How does an antibody grip a surface made largely of flexible lysines and polar groups, with little exposed hydrocarbon? Covering such groups strips away their water, a cost the interface must repay. That is the problem posed by this patch of helices and loops on DNA-directed RNA polymerase subunit Rpo11, from a Candidatus Woesearchaeota archaeon.

Target: MEIRFIEDKKNSVTFEIEGVSHGFCNLLKEELVNDKNVKLATYRIDHPLVGVPRMKVEATDAKAVVKKAIKSLKKQVESFKTEAKKVK

Starting antibody Fv: VH: EVQLVESGGGLVQPGGSLRLSCAASGFTFSDYWLDWVRQAPGKGLEWVADVNPNNGRKIYNQRFKGRFTLSVDRSKNTLYLQMNSLRAEDTAVYYCARGGDNNKYSAYWGQGTLVTVSS VL: DIQMTQSPSSLSASVGDRVTITCKASQDIESFLAWYQQKPGKAPKLLIYSADDLHTGVPSRFSGSGSGTDFTLTISSLQPEDFATYYCQQYYSNETTFGQGTKVEIK

Here is the predicted structure of the unmutated complex.
Amino acid sequence: MEIRFIEDKKNSVTFEIEGVSHGFCNLLKEELVNDKNVKLATYRIDHPLVGVPRMKVEATDAKAVVKKAIKSLKKQVESFKTEAKKVK
Amino acid sequence: EVQLVESGGGLVQPGGSLRLSCAASGFTFSDYWLDWVRQAPGKGLEWVADVNPNNGRKIYNQRFKGRFTLSVDRSKNTLYLQMNSLRAEDTAVYYCARGGDNNKYSAYWGQGTLVTVSS
Amino acid sequence: DIQMTQSPSSLSASVGDRVTITCKASQDIESFLAWYQQKPGKAPKLLIYSADDLHTGVPSRFSGSGSGTDFTLTISSLQPEDFATYYCQQYYSNETTFGQGTKVEIK
């Protein structure tokens, strides 16, 4: 997975996410839209067969809310792993 | 030019109800989160609830669960706080506040309206 | 629920002093912190957002610093009009919380 910023302004970022599914992009988008500090979070794929997902995020500190969303997703995964230790 | 004017405060008995109003002007009402924040006499600030008037999303402080309800009238640019089952500890100045551009901190505040819950 | 703890609860200082107020979060809030000034009988006024960004119209003697859990508001040269109570606020979570306040008294 690789993130490449195309637009990098304080209040608006646009970046591409290589090596991820639409499912992951939807998870990230849903995390962002749930955050009250995010004005806009959308993604699209320029070419349906070969395009890389491109996400646009608007907020007062756009990179900060993206980093926060990624941290939140990581915490959810770690919480799920803890519950999975109750195997059997 | 951003103005927030609270009203509807007053004296109410324990167990009673009261509806506060916040009339907003000087900005596009649906573009910003709007908050209620309260301050008991001599005490600090306590966030009560907020709403995004664009999509109607409301978030409440769990401490007030089930007793306080937000609503908006976009035709009047007015935010309401319905307070039910009031208790003495709800005595406070209630402020209406507006967020900053695309943000959750409170950039603009009204003058406050006093709610006194007393027998 | 993210608790915000301010230190000190109150302080007295002279005009011209450098004043420092701290705010500690119970968990990592990155830079999602605001500072407010409130004078008696008045509504709070936003000073700083994003931990270190000065709100429009706020004098440059006010500055903020910190990230994560430890934050600082500094008044580089205290003025008579800076007598007030100061609050920090985290807006990292959707349920925002304030610190308990720090009262600054002018000697």
């Amino acid at each position: 997975m690789e993130i490449r910023f195309i637009e990098d302004k304080k209040n608006s970022v646009t970046f591409e996410i290589e090596g991820v599914s639409h499912g992951f992009c939807n998870l990230l988008k849903e995390e962002l839209v749930n955050d009250k500090n995010v004005k806009l979070a959308t993604y699209r794929i320029d070419h349906p067969l070969v395009g890389v997902p491109r996400m646009k995020v608007e907020a007062t500190d756009a990179k900060a809310v993206v980093k926060k969303a990624i941290k939140s997703l990581k915490k959810q995964v770690e919480s799920f792993k803890t519950e999975a230790k109750k195997v059997k | 030019e951003v103005q927030l004017v609270e009203s509807g405060g007053g004296l109410v008995q324990p167990g009673g109800s009261l509806r506060l109003s916040c009339a907003a002007s000087g900005f596009t009402f649906s573009d910003y989160w709007l908050d209620w924040v309260r301050q008991a006499p001599g005490k600090g600030l306590e966030w009560v609830a907020d709403v995004n008037p664009n999509n109607g999303r409301k978030i409440y402080n769990q401490r007030f669960k089930g007793r306080f309800t937000l609503s908006v009238d976009r035709s009047k640019n007015t935010l309401y706080l319905q307070m039910n089952s009031l208790r003495a500890e709800d005595t406070a100045v209630y402020y209406c506040a507006r967020g900053g551009d695309n943000n959750k901190y409170s950039a603009y505040w009204g003058q406050g309206t006093l709610v006194t819950v007393s027998s | 629920d993210i608790q915000m703890t301010q230190s000190p609860s109150s302080l007295s200082a002279s005009v011209g002093d450098r004043v420092t107020i701290t705010c500690k979060a119970s968990q990592d809030i990155e830079s999602f912190l605001a500072w407010y000034q409130q004078k008696p009988g008045k509504a709070p006024k936003l000073l700083i957002y994003s931990a270190d960004d000065l709100h429009t119209g706020v004098p440059s003697r006010f500055s903020g610093s910190g990230s994560g859990t430890d934050f600082t508001l500094t008044i580089s040269s205290l003025q008579p009009e800076d007598f007030a109570t100061y609050y920090c606020q985290q807006y990292y979570s959707n349920e925002t919380t304030f610190g308990q306040g720090t009262k600054v008294e002018i000697k």

Every structure and verdict here comes from computation, not from measurement. Numbering is sequential along each chain, and each mutant is made from the incumbent, the best design so far.

## Mutant 1

Q: Gain, loss or no change from light Glu30→Leu?

A: Essentially no predicted change. Both side chains lie against target Lys68 from CDR-L1, suggesting that this contact needs no charge. Elsewhere, heavy Arg57 loses a hydrogen bond to target Asn34. The starting design remains the incumbent.

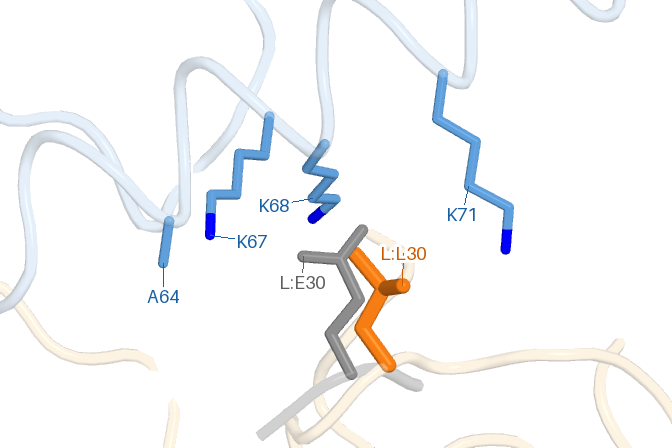
Light Glu30→Leu near target Lys67, Lys68 and Lys71, with the old side chain gray, the new orange and the target blue. In every panel, a dashed line is a polar contact in that particular model; the text follows the consensus of the predictions, so the two can differ.

## Mutant 2

Q: True or false: light Tyr92→Asp changes binding very little.

A: False; predicted binding deteriorates sharply. The CDR-L3 tyrosine rests against target Lys68 and hydrogen-bonds to it through the backbone. The mutant cannot be placed reliably, so an opposite charge seems a poor substitute for the ring.

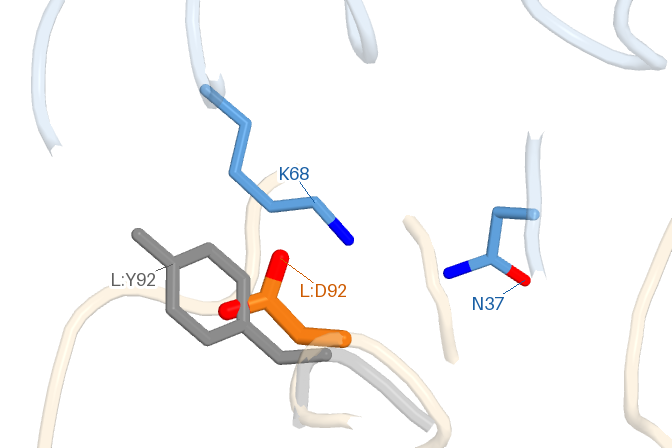
Light Tyr92→Asp with target Asn37 and Lys68.

## Mutant 3

Q: Does heavy Ile59→Glu weaken or strengthen the association?

A: It strengthens the modelled association. Isoleucine in CDR-H2 only touches target Lys36; glutamate keeps that contact and adds a salt bridge, the likely source of the gain. This mutant becomes the incumbent.

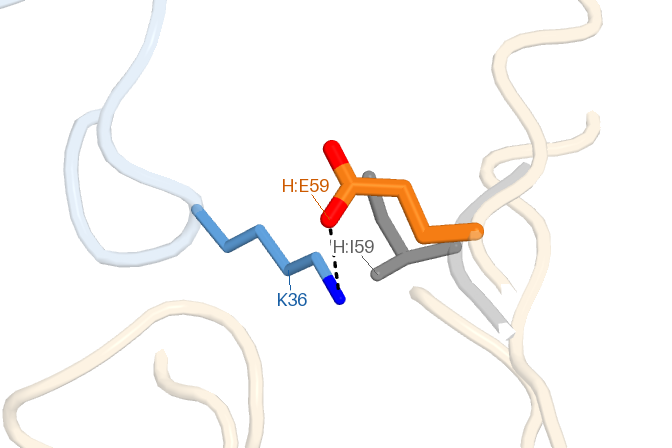
Heavy Ile59→Glu beside target Lys36.

## Mutant 4

Q: Gain, loss or no change from heavy Asp50→Ser?

A: A large predicted loss. The CDR-H2 aspartate forms a salt bridge with target Lys36. Neutral serine cannot, which probably explains why no dependable complex emerges.

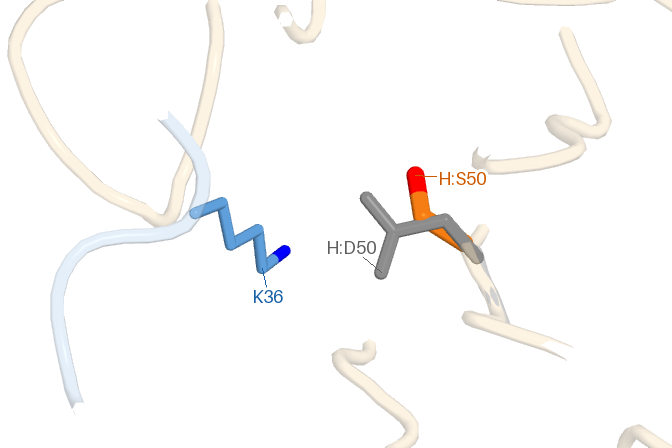
Heavy Asp50→Ser laid onto the earlier design's pose, with target Lys36.

## Mutant 5

Q: True or false: light Tyr92→Arg makes little difference.

A: False; computed binding is far worse. Tyrosine's contacts with target Lys68 give way to an uncertain placement. Since both charges fare badly here, losing the ring is a likelier cause than repulsion alone.

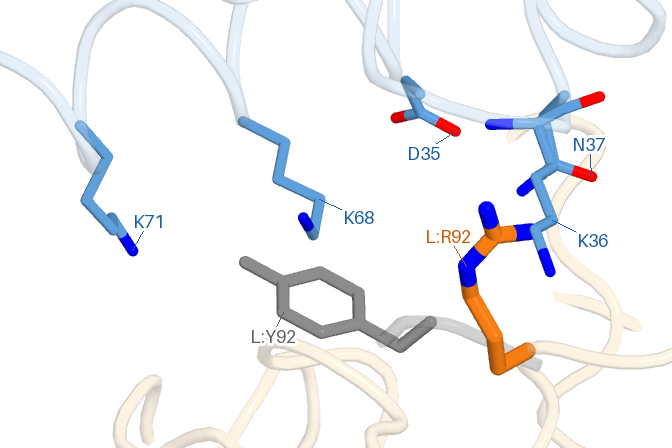
Light Tyr92→Arg near target Lys36, Lys68 and Lys71.

## Mutant 6

Q: Do heavy Arg57→Asn and heavy Asn102→Arg weaken or strengthen the association?

A: They are predicted to weaken it greatly. In the incumbent, heavy Arg57 hydrogen-bonds to target Asn34, and heavy Asn102 meets target Lys39. Shorter reach or charge repulsion could be responsible, but paired mutations without a trustworthy structure cannot settle which.

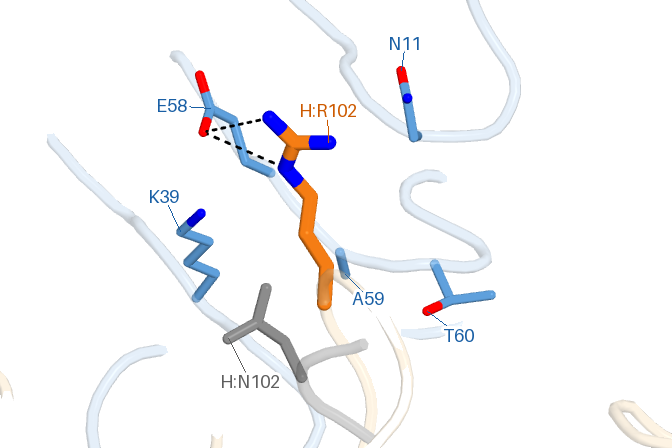
Heavy Asn102→Arg near target Asn11, Lys39 and Thr60.

## Mutant 7

Q: Gain, loss or no change from heavy Asp50→Tyr with light Tyr91→Leu?

A: A large computed loss, with no reliable binding geometry. The pair removes a salt bridge to target Lys36 and a ring lying against target Asn37. Given mutant 4, losing the acid may suffice; leucine's effect is unknown.

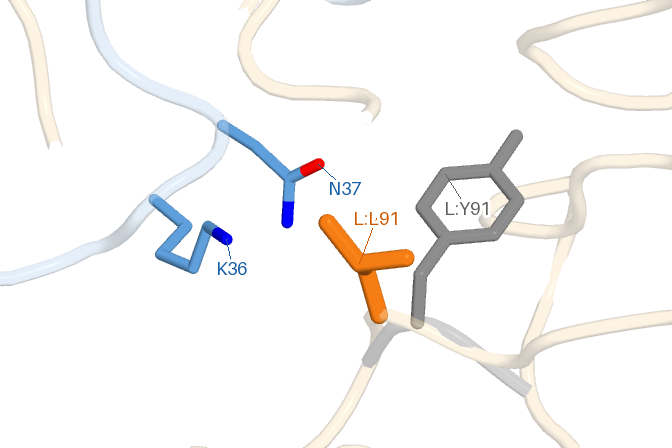
Light Tyr91→Leu with target Lys36 and Asn37.

## Mutant 8

Q: True or false: light Asp53→Tyr leaves binding much as it is.

A: True, by prediction. The CDR-L2 aspartate forms a salt bridge with target Lys10, whereas tyrosine merely grazes it. This bridge apparently contributes little on balance. The incumbent keeps its aspartate.

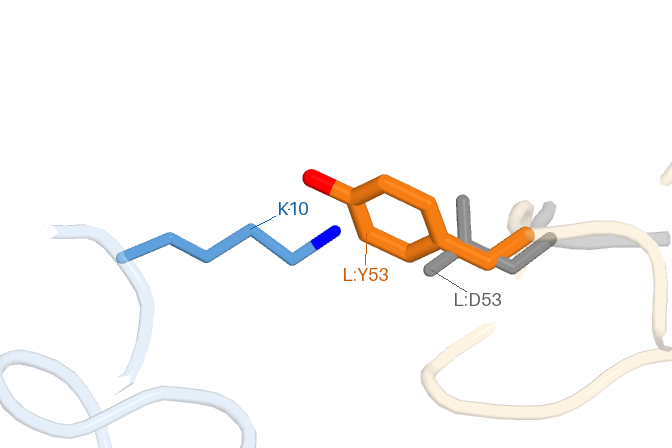
Light Asp53→Tyr beside target Lys10.

## Mutant 9

Q: Do heavy Lys104→Arg and light Tyr91→Gly weaken or strengthen the association?

A: They strengthen it in the model. The CDR-H3 arginine lies against target Lys36 and Asn37, despite sharing the lysine's charge. Glycine gives up the ring's contact with target Asn37 but keeps the backbone hydrogen bond, while heavy Asp35 gains a salt bridge to target Lys36. Removing the ring may make room for arginine, though neither mutation is isolated here. Both enter the incumbent.

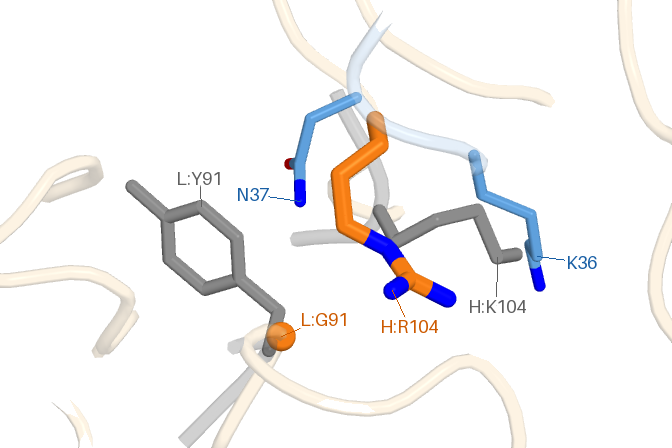
Heavy Lys104→Arg and light Tyr91→Gly with target Lys36 and Asn37.

## Mutant 10

Q: Gain, loss or no change from heavy Arg104→Gln with light Asn94→Gln?

A: A large modelled loss. Heavy Gln104 still touches target Lys36 and Asn37. Light Gln94 keeps a hydrogen bond to the target backbone at Asn34 but loses the one at Lys36. The longer amide may fit poorly, arginine may be missed, or both.

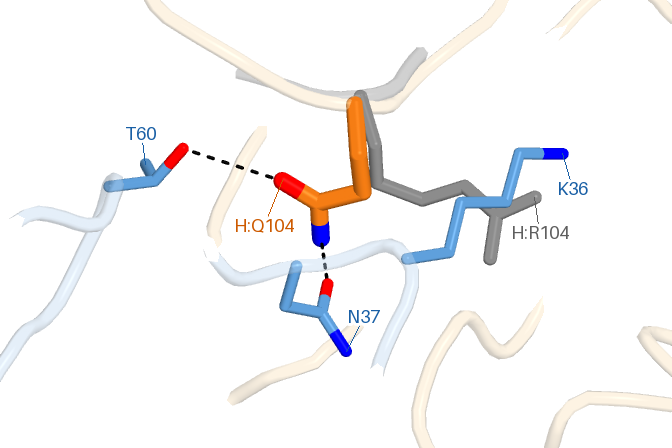
Heavy Arg104→Gln with target Lys36, Asn37 and Thr60.

## Mutant 11

Q: True or false: heavy Trp33→Tyr with light Phe32→Gln hardly alters binding.

A: False; expected binding falls steeply. Heavy Tyr33 preserves contact with target Lys36. Light Gln32, however, trades packing against target Asn37, Ala64, Val65 and Lys68 for a hydrogen bond to the backbone of target Thr60. Lost nonpolar contact is the likelier cause, although either mutation could contribute.

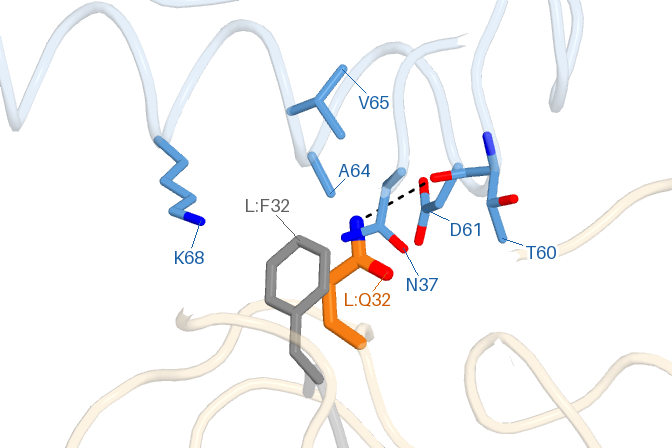
Light Phe32→Gln near target Thr60, Ala64 and Val65.

## Mutant 12

Q: Does heavy Asp50→Arg weaken or strengthen the association?

A: It severely weakens the predicted association, leaving no credible docking arrangement. A positive side chain replaces an acidic partner of target Lys36. As with serine and tyrosine, the missing salt bridge probably matters, perhaps now compounded by repulsion.

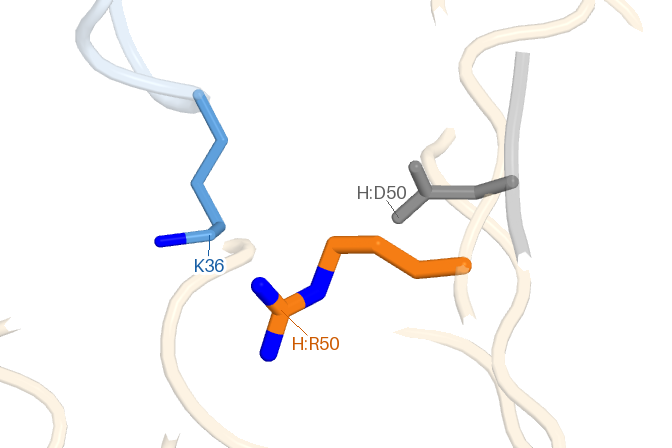
Heavy Asp50→Arg beside target Lys36.

## Mutant 13

Q: Gain, loss or no change from light Glu30→Ile?

A: A predicted gain. Glutamate, by now paired with target Lys71, yields to isoleucine nestled against target Lys67 and Lys68, presumably along their hydrocarbon stems. Light Asn94 also gains a backbone hydrogen bond to target Lys36. Leucine brings no gain in mutant 1, so side-chain shape or the changed background may matter. This mutant becomes the incumbent.

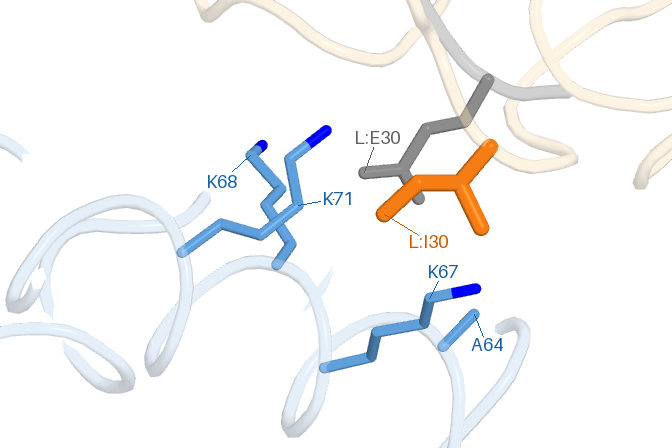
Light Glu30→Ile near target Lys67, Lys68 and Lys71.

## Mutant 14

Q: True or false: light Phe32→Trp changes binding very little.

A: False; modelled binding deteriorates greatly. Both rings cover target Asn37, Ala64, Val65 and Lys68, so their contacts do not explain it. The extra bulk may shift other residues: light Ile30 leaves target Lys67, and heavy Arg104 loses its backbone hydrogen bond to target Thr60.

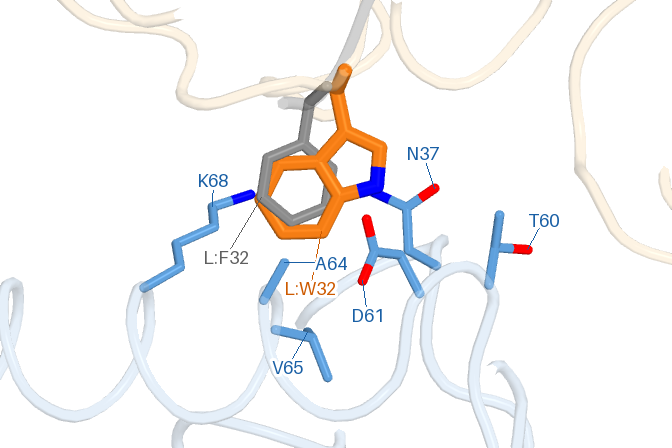
Light Phe32→Trp with target Asn37, Ala64, Val65 and Lys68.

## Mutant 15

Q: Do heavy Asn102→Ser and light Tyr92→Arg weaken or strengthen the association?

A: They greatly weaken the computed association, and the geometry becomes uncertain. Heavy Asn102 only brushes target Asn11 and Thr60, whereas light Tyr92 holds target Lys68. Mutant 5 suggests that the arginine alone could account for the loss.

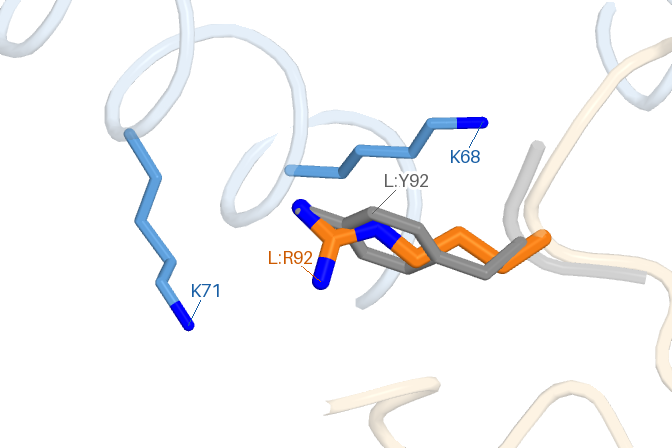
Light Tyr92→Arg with target Lys68 and Lys71.

## Mutant 16

Q: Gain, loss or no change from heavy Arg104→Phe?

A: A predicted loss. Phenylalanine leans on target Lys36 and Asn37, but arginine's hydrogen bond to target Asn37 and its backbone bond to target Thr60 disappear. These polar contacts seem to outweigh relief from like-charge repulsion.

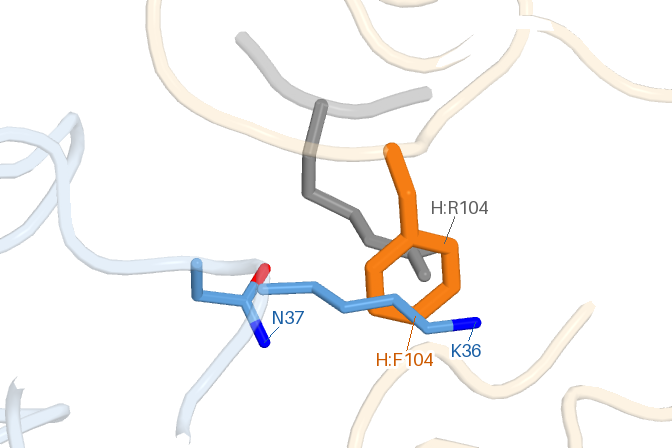
Heavy Arg104→Phe with target Lys36 and Asn37, the old binder laid onto the new pose.

## Mutant 17

Q: True or false: heavy Arg104→Lys has little effect on binding.

A: False; predicted binding deteriorates. Lysine keeps the charge and still touches target Asn37, but lacks the hydrogen bonds to it and to target Thr60. This reversion isolates arginine's benefit, which probably lies in the shape and bonding of its guanidinium group.

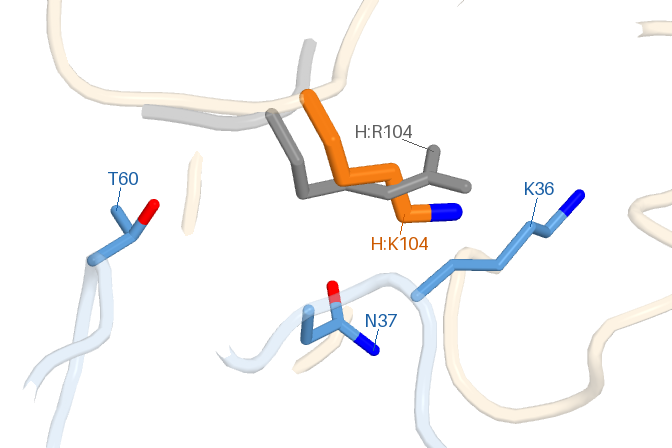
Heavy Arg104→Lys with target Lys36, Asn37 and Thr60.

## What the target favors

Mutant 13 is the overall best, carrying heavy Ile59→Glu, heavy Lys104→Arg, light Tyr91→Gly and light Glu30→Ile. Its predicted binding is far better than the starting design's, and its interface is modelled with moderate confidence.

Final design: VH: EVQLVESGGGLVQPGGSLRLSCAASGFTFSDYWLDWVRQAPGKGLEWVADVNPNNGRKEYNQRFKGRFTLSVDRSKNTLYLQMNSLRAEDTAVYYCARGGDNNRYSAYWGQGTLVTVSS VL: DIQMTQSPSSLSASVGDRVTITCKASQDIISFLAWYQQKPGKAPKLLIYSADDLHTGVPSRFSGSGSGTDFTLTISSLQPEDFATYYCQQGYSNETTFGQGTKVEIK

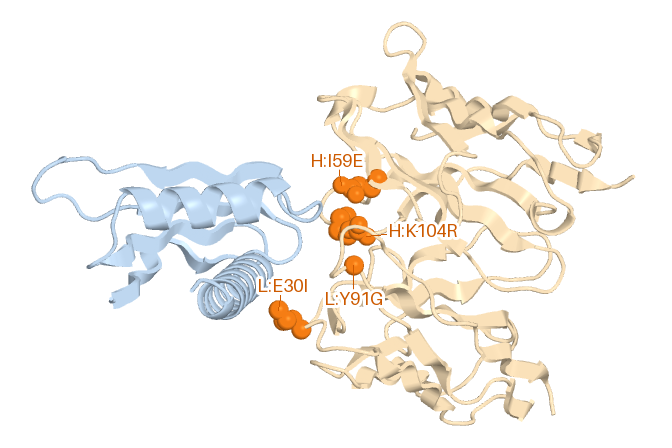
The final complex, target pale blue and binder pale orange, with mutated side chains as orange spheres.

Around target Lys36, the predictions favor acids at heavy 50 and 59, although only heavy Asp50 retains its salt bridge in the final model. Heavy Trp33, heavy Arg57 and light Asn94 also hold this stretch, but none is tested alone. At target Asn37, they favor hydrogen-bonding arginine at heavy 104, while light 91 can make its backbone bond as glycine.

Along the target helix bearing Lys68, they favor nonpolar packing from light Ile30, Phe32 and Tyr92. The salt bridge from light Asp53 appears dispensable.

The predictions argue against removing the acid at heavy 50, putting either charge at light 92, enlarging the ring at light 32, or treating lysine as interchangeable with arginine at heavy 104.